Researcher: A lone tryptophan marks this site, among the strands and loops of a bacterial SMP-30/gluconolactonase/LRE family protein.

The target is: MYYIDTMVHNVRAFDYDNASGDISHERVVIPESQEMRMPDGMAIDADGNLWVAHFGGGCVRCWNPHTGQLIDQIDLPAKQITSCAFGGAELDTLFITSAAIGLDAAALAKQPLAGSLFAVKPGVRGVPTYRFAG

The starting minibinder is: RRDIFAFKADANGEAHVVLVSDPEAVARYLRRRDPSIKVEFVFDPDTGDDYLRAGRYLFRIYEDENGRPYAVRVR

Predicted starting complex, target first:
Amino acid sequence: MYYIDTMVHNVRAFDYDNASGDISHERVVIPESQEMRMPDGMAIDADGNLWVAHFGGGCVRCWNPHTGQLIDQIDLPAKQITSCAFGGAELDTLFITSAAIGLDAAALAKQPLAGSLFAVKPGVRGVPTYRFAG
Amino acid sequence: RRDIFAFKADANGEAHVVLVSDPEAVARYLRRRDPSIKVEFVFDPDTGDDYLRAGRYLFRIYEDENGRPYAVRVR
């Protein structure tokens, strides 16, 4: 299971037993210094396509940046989607952040998962990062 | 349809993990882990809510903005 550090898009992982709900073995899976970071709301996959968070749109969309074609879309049960990033040991997991700020009680009742960190395997991997010599 | 996991802290700061996915994908996942598990889709006429019950697990079924169902674990 994964957790975002809001200041640096640092993603941490736990082992989560879906049957018991237990959390263990917290670890960093996307360190702050990784070059996987994109401008707010974007991530690049291994095919060179862009995954873009749509705030207020409740989704992340995948675009071919050369053709402008919409390749894929992931709908989330929260409207305020703020960012996404690839992670996991195989870079096969897309982490998607959302916000609950500004939602009143009625809106929160319709969006019980607003503010959650979402994780999904989109069917494509992210790209490995380089460390640049200073 | 892809499985979506959600992690959220409640008002008391306690972390909750839910599977947010097509209810059929949830049923397939649980059956793979325990082939004997009984999986039922249940309608509650008092509340108008739909549920997926899988052994000791209970999931509430919601609809997204496109009318697609998703399951959120509630027990």
């Amino acid at each position: 299971m994964y957790y975002i550090d809001t200041m640096v898009h640092n993603v941490r992982a736990f082992d989560y037993d879906n049957a018991s709900g237990d959390i263990s073995h917290e670890r960093v899976v996307i360190p702050e210094s990784q070059e996987m970071r994109m401008p707010d709301g974007m991530a690049i996959d291994a095919d060179g396509n862009l995954w873009v968070a749509h705030f207020g749109g409740g989704c992340v969309r995948c675009w071919n940046p050369h053709t402008g074609q919409l390749i894929d879309q992931i709908d989330l049960p929260a409207k305020q989607i703020t960012s996404c990033a690839f992670g996991g040991a195989e870079l096969d997991t897309l982490f998607i952040t959302s916000a609950a700020i500004g939602l009143d009680a009625a809106a929160l009742a319709k969006q019980p998962l607003a503010g959650s960190l979402f994780a999904v395997k989109p069917g494509v991997r992210g790209v490995p990062t380089y460390r640049f010599a200073g | 349809r892809r499985d979506i996991f959600a992690f959220k802290a409640d008002a008391n700061g306690e972390a909750h993990v839910v599977l947010v996915s097509d209810p059929e994908a949830v049923a397939r996942y649980l059956r793979r882990r325990d082939p004997s598990i009984k999986v039922e889709f249940v309608f509650d006429p008092d509340t108008g809510d739909d549920y997926l019950r899988a052994g000791r697990y209970l999931f509430r079924i919601y609809e997204d903005e496109n009318g697609r169902p998703y399951a959120v674990r509630v027990r």

Modeller: That tryptophan is the target's W51. Every structure and effect on binding here is a computed estimate, not a measurement. Each trial mutates the binder and is compared with the best design so far.

Researcher: Does the variant with L30F, L52I and P69F retain, exceed or fall short of the starting design's binding?

Modeller: It is predicted to exceed it, and all three mutations are kept. The start has no reliable placement on the target, but this variant does. Its helix residue F30 grazes target A19, while strand residues I52 and F69 make no steady contact, so contacts hardly explain the gain.

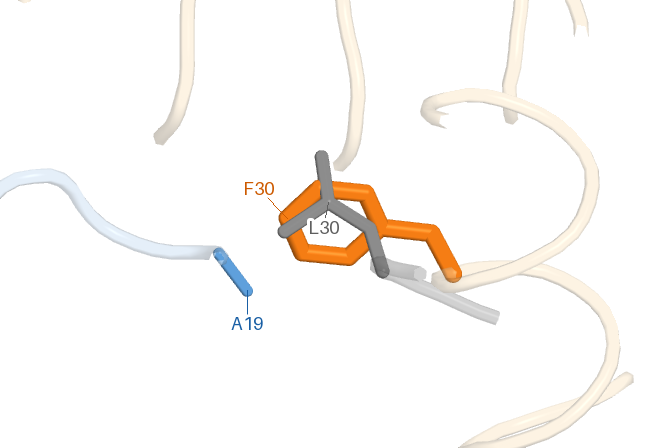
L30F near target A19, with the old side chain gray, the new one orange and target residues blue. Only one of the repeated predictions is pictured each time, with dashes for its possible hydrogen bonds; the description keeps to bonds found in a majority of the models.

Researcher: True or false: V18I with R73W would favor binding.

Modeller: False; they are predicted to disfavor it, and neither is kept. Binder V18 only brushes target Y16, but R73 forms a salt bridge with target D22 and hydrogen-bonds to the S20 backbone. Tryptophan lacks that charge, which may be why the pose becomes uncertain.

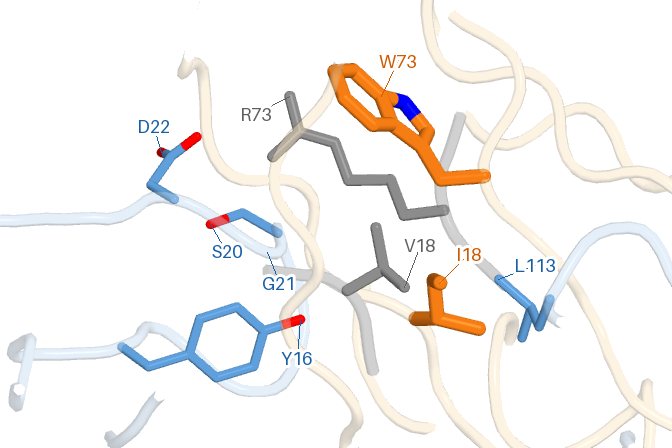
V18I and R73W near target Y16, S20 and D22.

Researcher: Do F7P, F30Y and Y57F make a better binder?

Modeller: No, a far worse one in prediction, with no dependable pose. Binder F7 lies against target Y3, F14, L117 and A119 and pairs backbones with L117. Proline has no amide hydrogen and suits strands poorly, making it the likeliest cause, though the binder's contacts at F30 (target A19) and Y57 (target S20) are also at stake.

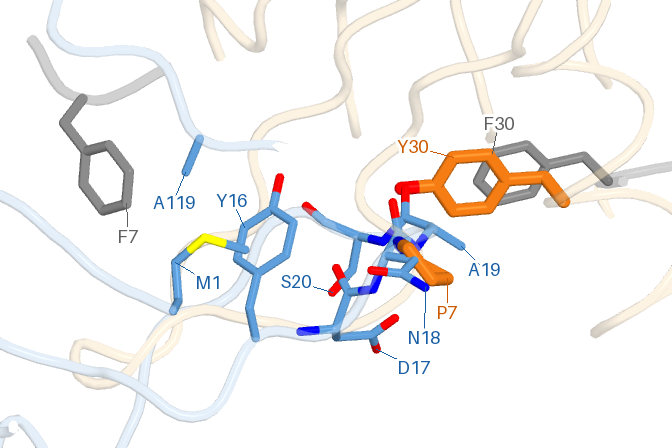
F7P and F30Y near target Y16, A19 and A119.

Researcher: Would it bind better or worse after F5N and F59L?

Modeller: Worse, the prediction suggests, and its position becomes unclear. Binder F5, in the first strand, rests on target M1 and Y16 and pairs backbones with A119. Asparagine gives up the ring and favors strands less. Binder F59 has no steady contact, but could matter for folding.

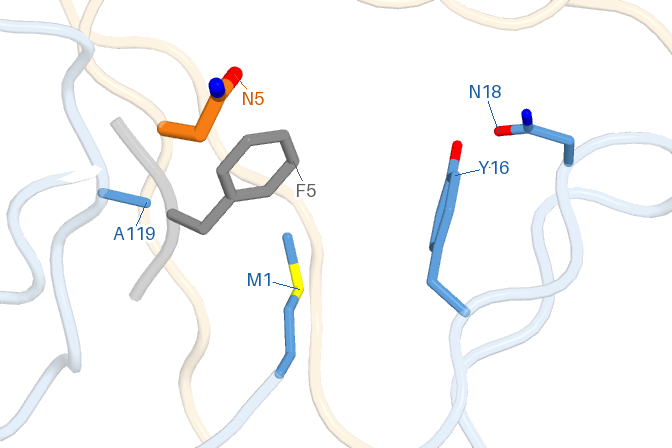
F5N near target M1, Y16 and A119.

Researcher: How do I4F and F5E alter recognition of the target?

Modeller: Predicted recognition worsens sharply, leaving no clear binding mode. The binder's loop residue I4 nestles among target L76, F118 and V120, where a ring may be too bulky. F5E also puts a charge where an aromatic side chain lay.

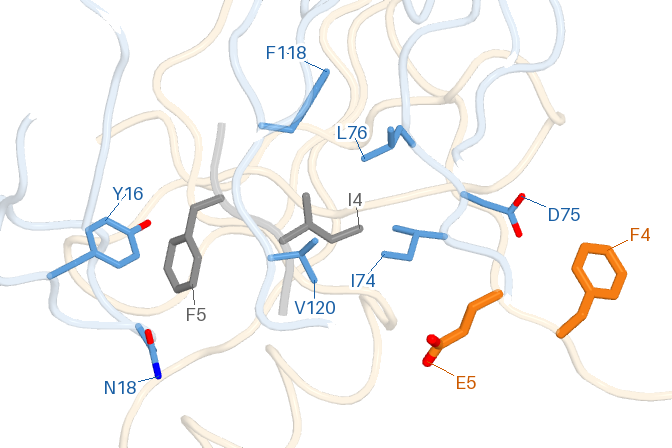
I4F and F5E near target Y16, L76, F118 and V120.

Researcher: Rate A6W, F7L and Y57L as positive, negative or null for affinity.

Modeller: Strongly negative, by prediction, with no settled pose. Binder A6 fits against target L113 and F118, probably leaving little room for tryptophan. The leucines also remove rings that touch target L117 and S20, so the cause isn't isolated.

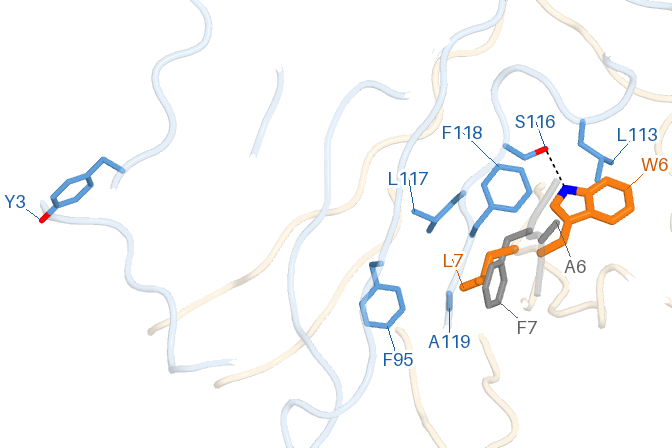
A6W and F7L near target L113, L117 and F118.

Researcher: Does V42L with E65D match, beat or trail the best design so far?

Modeller: It is expected to trail, and its placement is unreliable. The binder's loop residue E65 forms a salt bridge with target K79, which the shorter aspartate may struggle to reach. Binder V42 has no steady target contact.

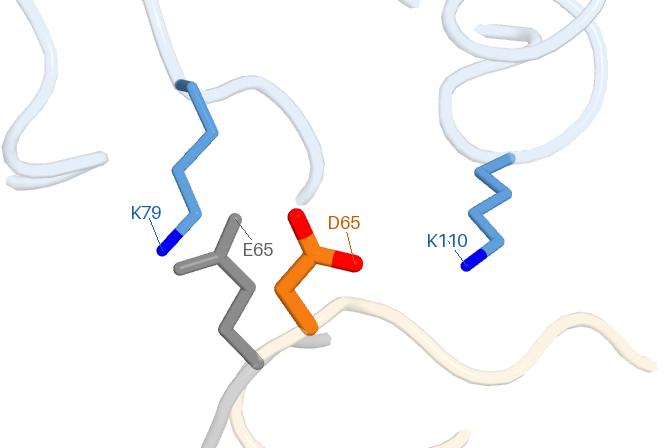
E65D near target K79 and K110.

Researcher: True or false: D3Y with F59L would favor binding.

Modeller: False; predicted binding weakens and the pose is in doubt. Binder D3 only skims target N18, A119 and V120, and F59 makes no lasting contact, so the interface offers little explanation. F59L now appears in two losses, but never alone.

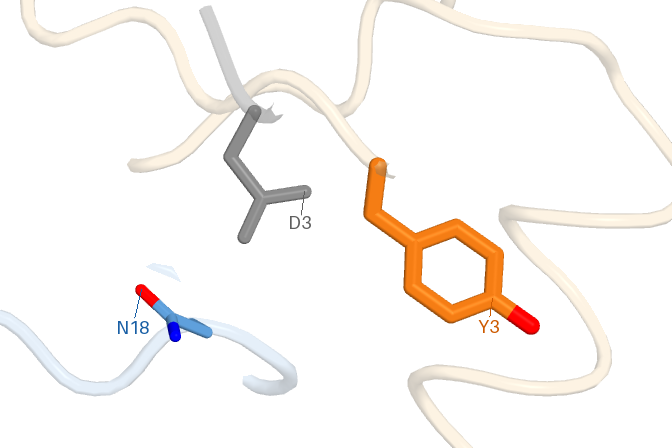
D3Y near target N18.

Researcher: Do R2H, R60M and Y62L improve the binder?

Modeller: No, it is modelled as worse, without a firm position. The binder's loop residue R2 forms a salt bridge with target D72 and hydrogen-bonds to the Q73 and P122 backbones. Histidine, shorter and mostly neutral, probably cannot do the same. Binder R60 and Y62 merely brush target P112.

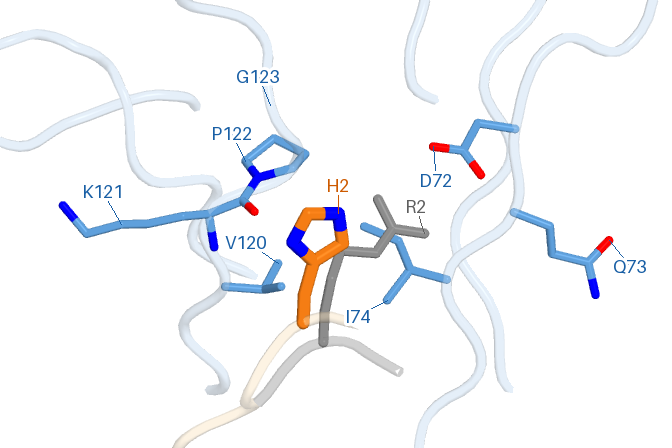
R2H near target D72, Q73 and P122.

Researcher: Is binding better or worse after F5I and F7L?

Modeller: Worse, as computed, and the pose is unresolved. Both replacements stay hydrophobic and could keep the backbone pairing with target A119 and L117. That suggests the size or shape of at least one ring matters in this design.

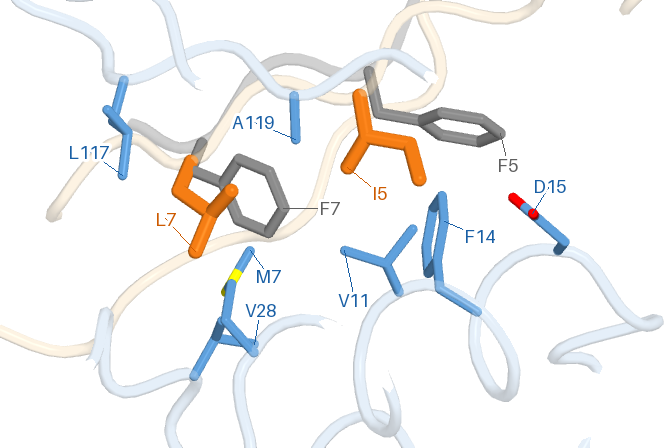
F5I and F7L near target F14, L117 and A119.

Researcher: How do V17A, F59Y and Y62V change recognition?

Modeller: It is predicted to worsen, with no convincing placement. The binder's strand residue V17 sits against target F14, Y16 and I23, and alanine would cover less of that hydrophobic patch. The other two positions have little or no target contact.

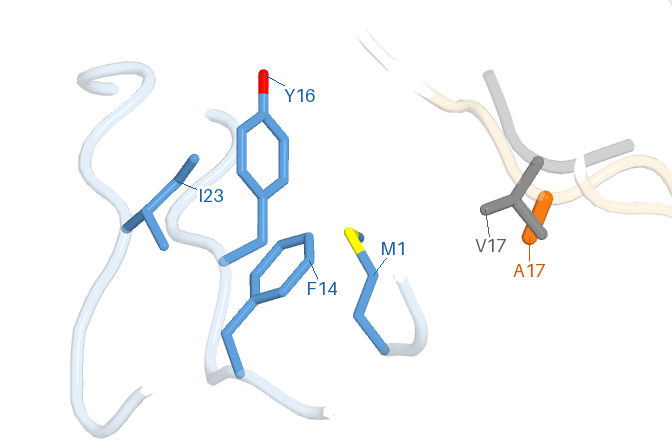
V17A near target F14, Y16 and I23.

Researcher: Are L19K and V26L positive, negative or null for affinity?

Modeller: Strongly positive in prediction, and both are carried forward. Binder V26, in the helix, has no steady contact, whereas the longer L26 reaches target L113. Binder L19 grazes target Y16; K19 has no lasting partner. The pose also shifts: binder V20 and F30 gain contact with target L113, and V39 with L117, while binder F7 leaves target F14 and V17 leaves I23. Enclosing L113 in hydrophobic side chains plausibly helps, though neither mutation is tested alone.

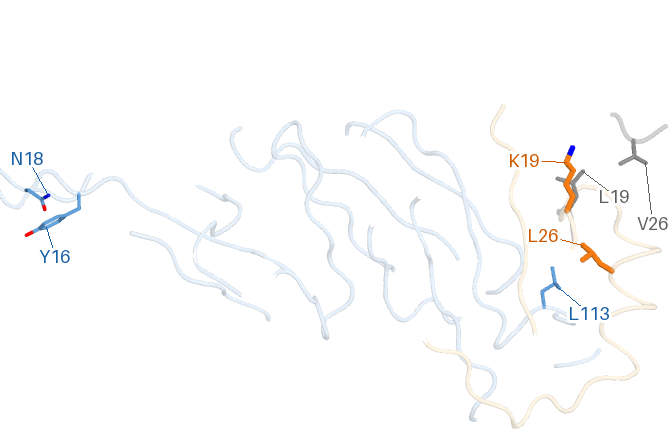
L19K and V26L near target Y16, N18 and L113.

Researcher: Does D3E with K8N retain, exceed or fall short of that new best design?

Modeller: It exceeds it in predicted binding, so both stay. Binder E3 skims target A119, V120 and K121 just as D3 does, and strand residue N8 touches target S116 more lightly than K8. These contacts don't explain the gain.

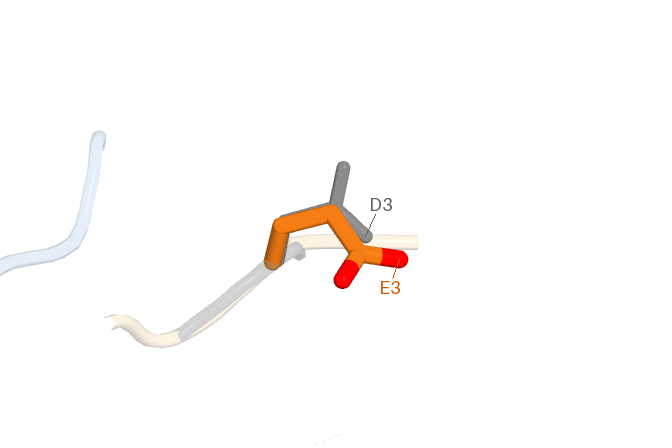
D3E, with no target residue close enough to be drawn.

Researcher: True or false: F7N, F41W and D50Y would favor binding.

Modeller: False; they are predicted to disfavor it heavily, and no clear pose survives. Asparagine removes the ring of binder F7 from target L117 and A119. Binder F41 fits against target A85, F95 and L117, where tryptophan may crowd. Tyrosine probably disrupts binder D50's hydrogen bond to the target G88 backbone.

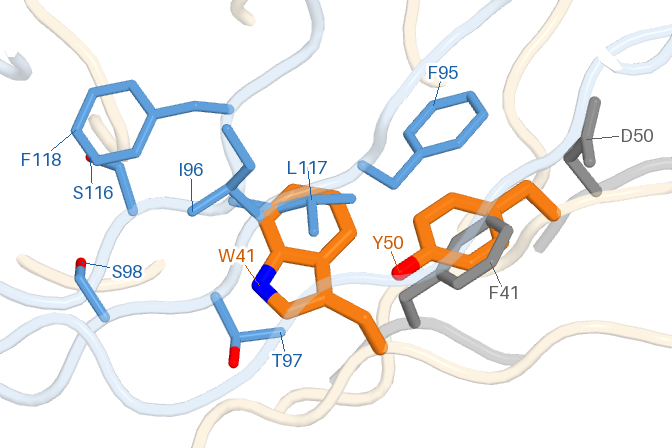
F41W and D50Y near target F95, T97 and L117.

Researcher: Do F43Y, G48P and F69Y make a better binder?

Modeller: No, a much worse one, predicted without a trustworthy pose. Binder F43 lies on target G87 and L91, and F69 now lies on target T93 and A119. Added hydroxyls may be hard to bury there. Proline could also strain the backbone at binder G48, beside target G88.

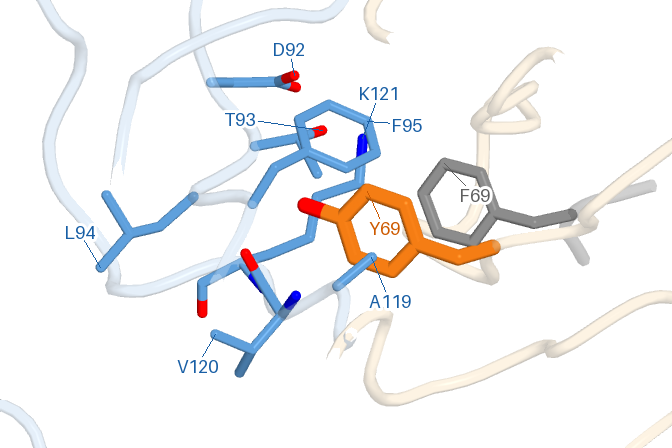
F69Y near target T93, F95 and A119.

Researcher: Would it bind better or worse after K19L and V20E?

Modeller: Far worse, according to the prediction. The binder's loop residue V20 touches target P77 and L113; E20 loses both, probably because a charge suits that patch poorly. Binder position 19 has no steady contact either way. The pose shifts, taking binder L26 and Y29 off target L113 and F7 off A119. New contacts, including binder E65's salt bridge with target K79, don't compensate.

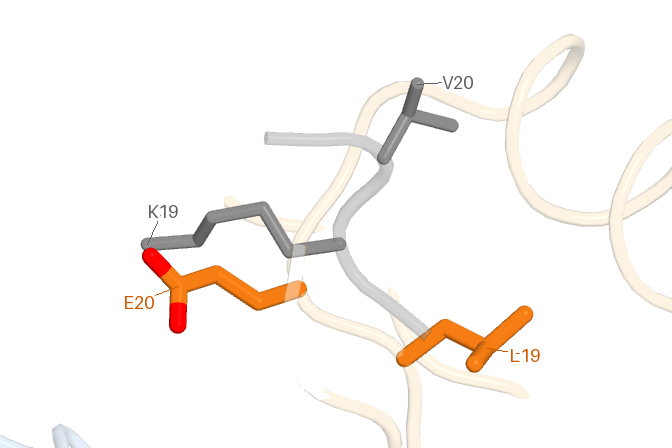
K19L and V20E, with no target residue close enough to be drawn.

Researcher: How do F5H, A6M and F69W affect recognition?

Modeller: Modelled recognition deteriorates greatly, and the placement becomes uncertain. Methionine may overfill binder A6's space against target L113 and F118, as may tryptophan at F69 against target T93 and A119. Binder F5 now contributes backbone pairing with target A119, which histidine could in principle keep.

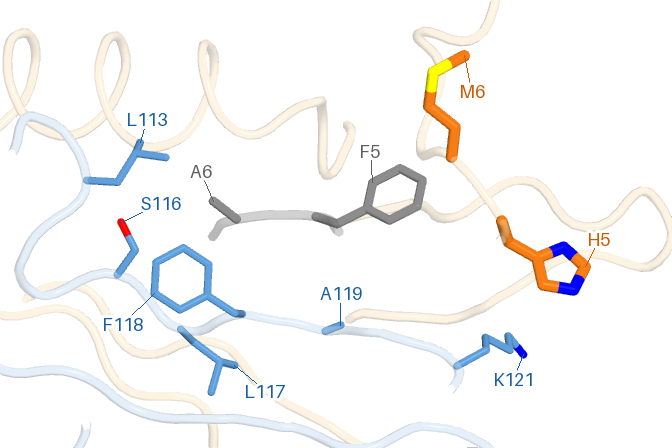
F5H and A6M near target L113, F118 and A119.

Researcher: Rate A6K, V20A and D46Y for affinity.

Modeller: Very negative, the prediction indicates, with no definite pose. Lysine brings bulk and charge toward target L113 and F118, alanine offers less to target P77 and L113, and tyrosine removes binder D46's salt bridge with target R131. Any of these could contribute.

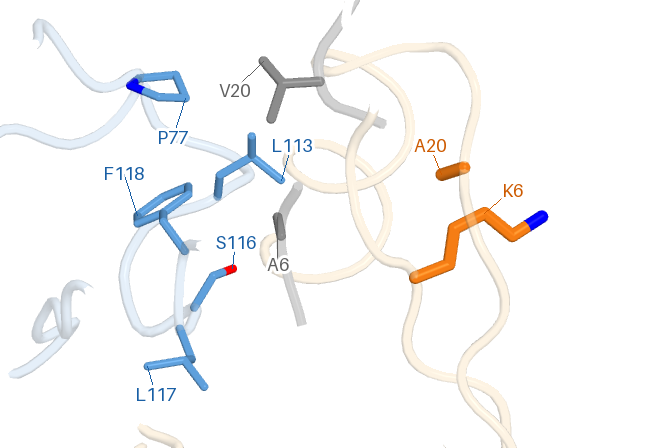
A6K and V20A near target P77, L113 and F118.

Researcher: Does the variant with R2K, F41R and F43I match, beat or trail the best design so far?

Modeller: It is predicted to trail badly, with no secure placement. Lysine keeps binder R2's charge for target D72, but offers fewer hydrogen-bond donors. F41R pushes a charge toward target A85, F95 and L117, and F43I takes a ring from target G87 and L91. Burying that charge seems especially costly, though that is an inference.

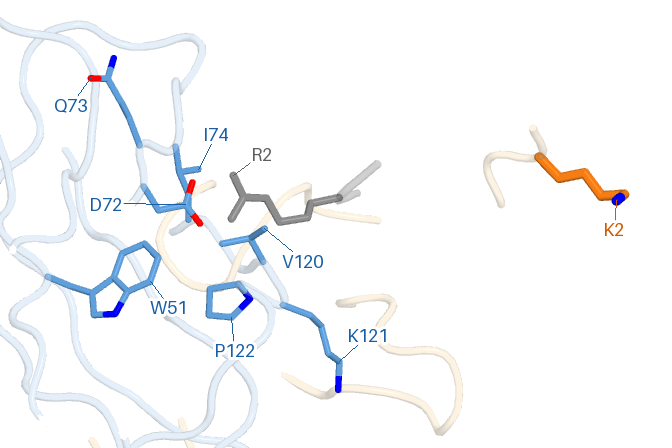
R2K near target W51, D72, Q73 and P122.

Researcher: Which design is best overall?

Modeller: The one carrying D3E, K8N, L19K, V26L, L30F, L52I and P69F. It is predicted to bind far better than the start, with a well-defined interface.

Its sequence is: RREIFAFNADANGEAHVVKVSDPEALARYFRRRDPSIKVEFVFDPDTGDDYIRAGRYLFRIYEDENGRFYAVRVR

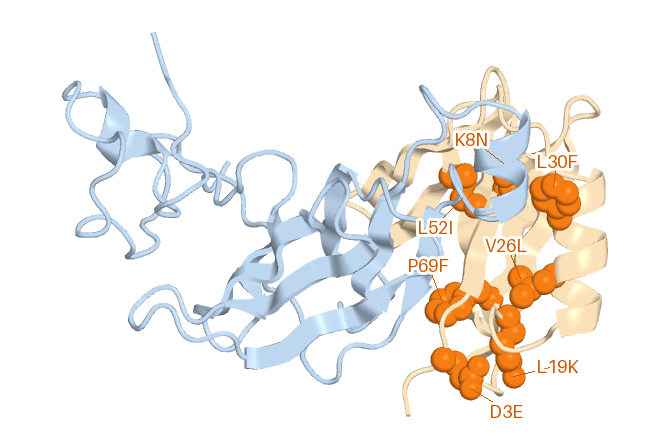
The final complex, target pale blue and binder pale orange, with side chains that differ from the start as orange spheres.

Researcher: What does this target want from a binder?

Modeller: The predictions favor a strand that pairs backbones with target L117 and A119, through binder F7 and F5, with I4 and a small A6 against target F118. They favor hydrophobic cover for target L113 from binder V20, L26 and Y29, and phenylalanines at binder 41, 43 and 69 against target F95, L91 and T93 respectively. Around that core, they favor complementary charges: binder R2 with target D72, D46 with R131, and E63 with K121.

They disfavor variants with proline in the pairing strand, bulk at binder position 6, charges on the hydrophobic patches, or replacements for those phenylalanines or R2. Since mutations always come in groups, each single-position preference remains an inference.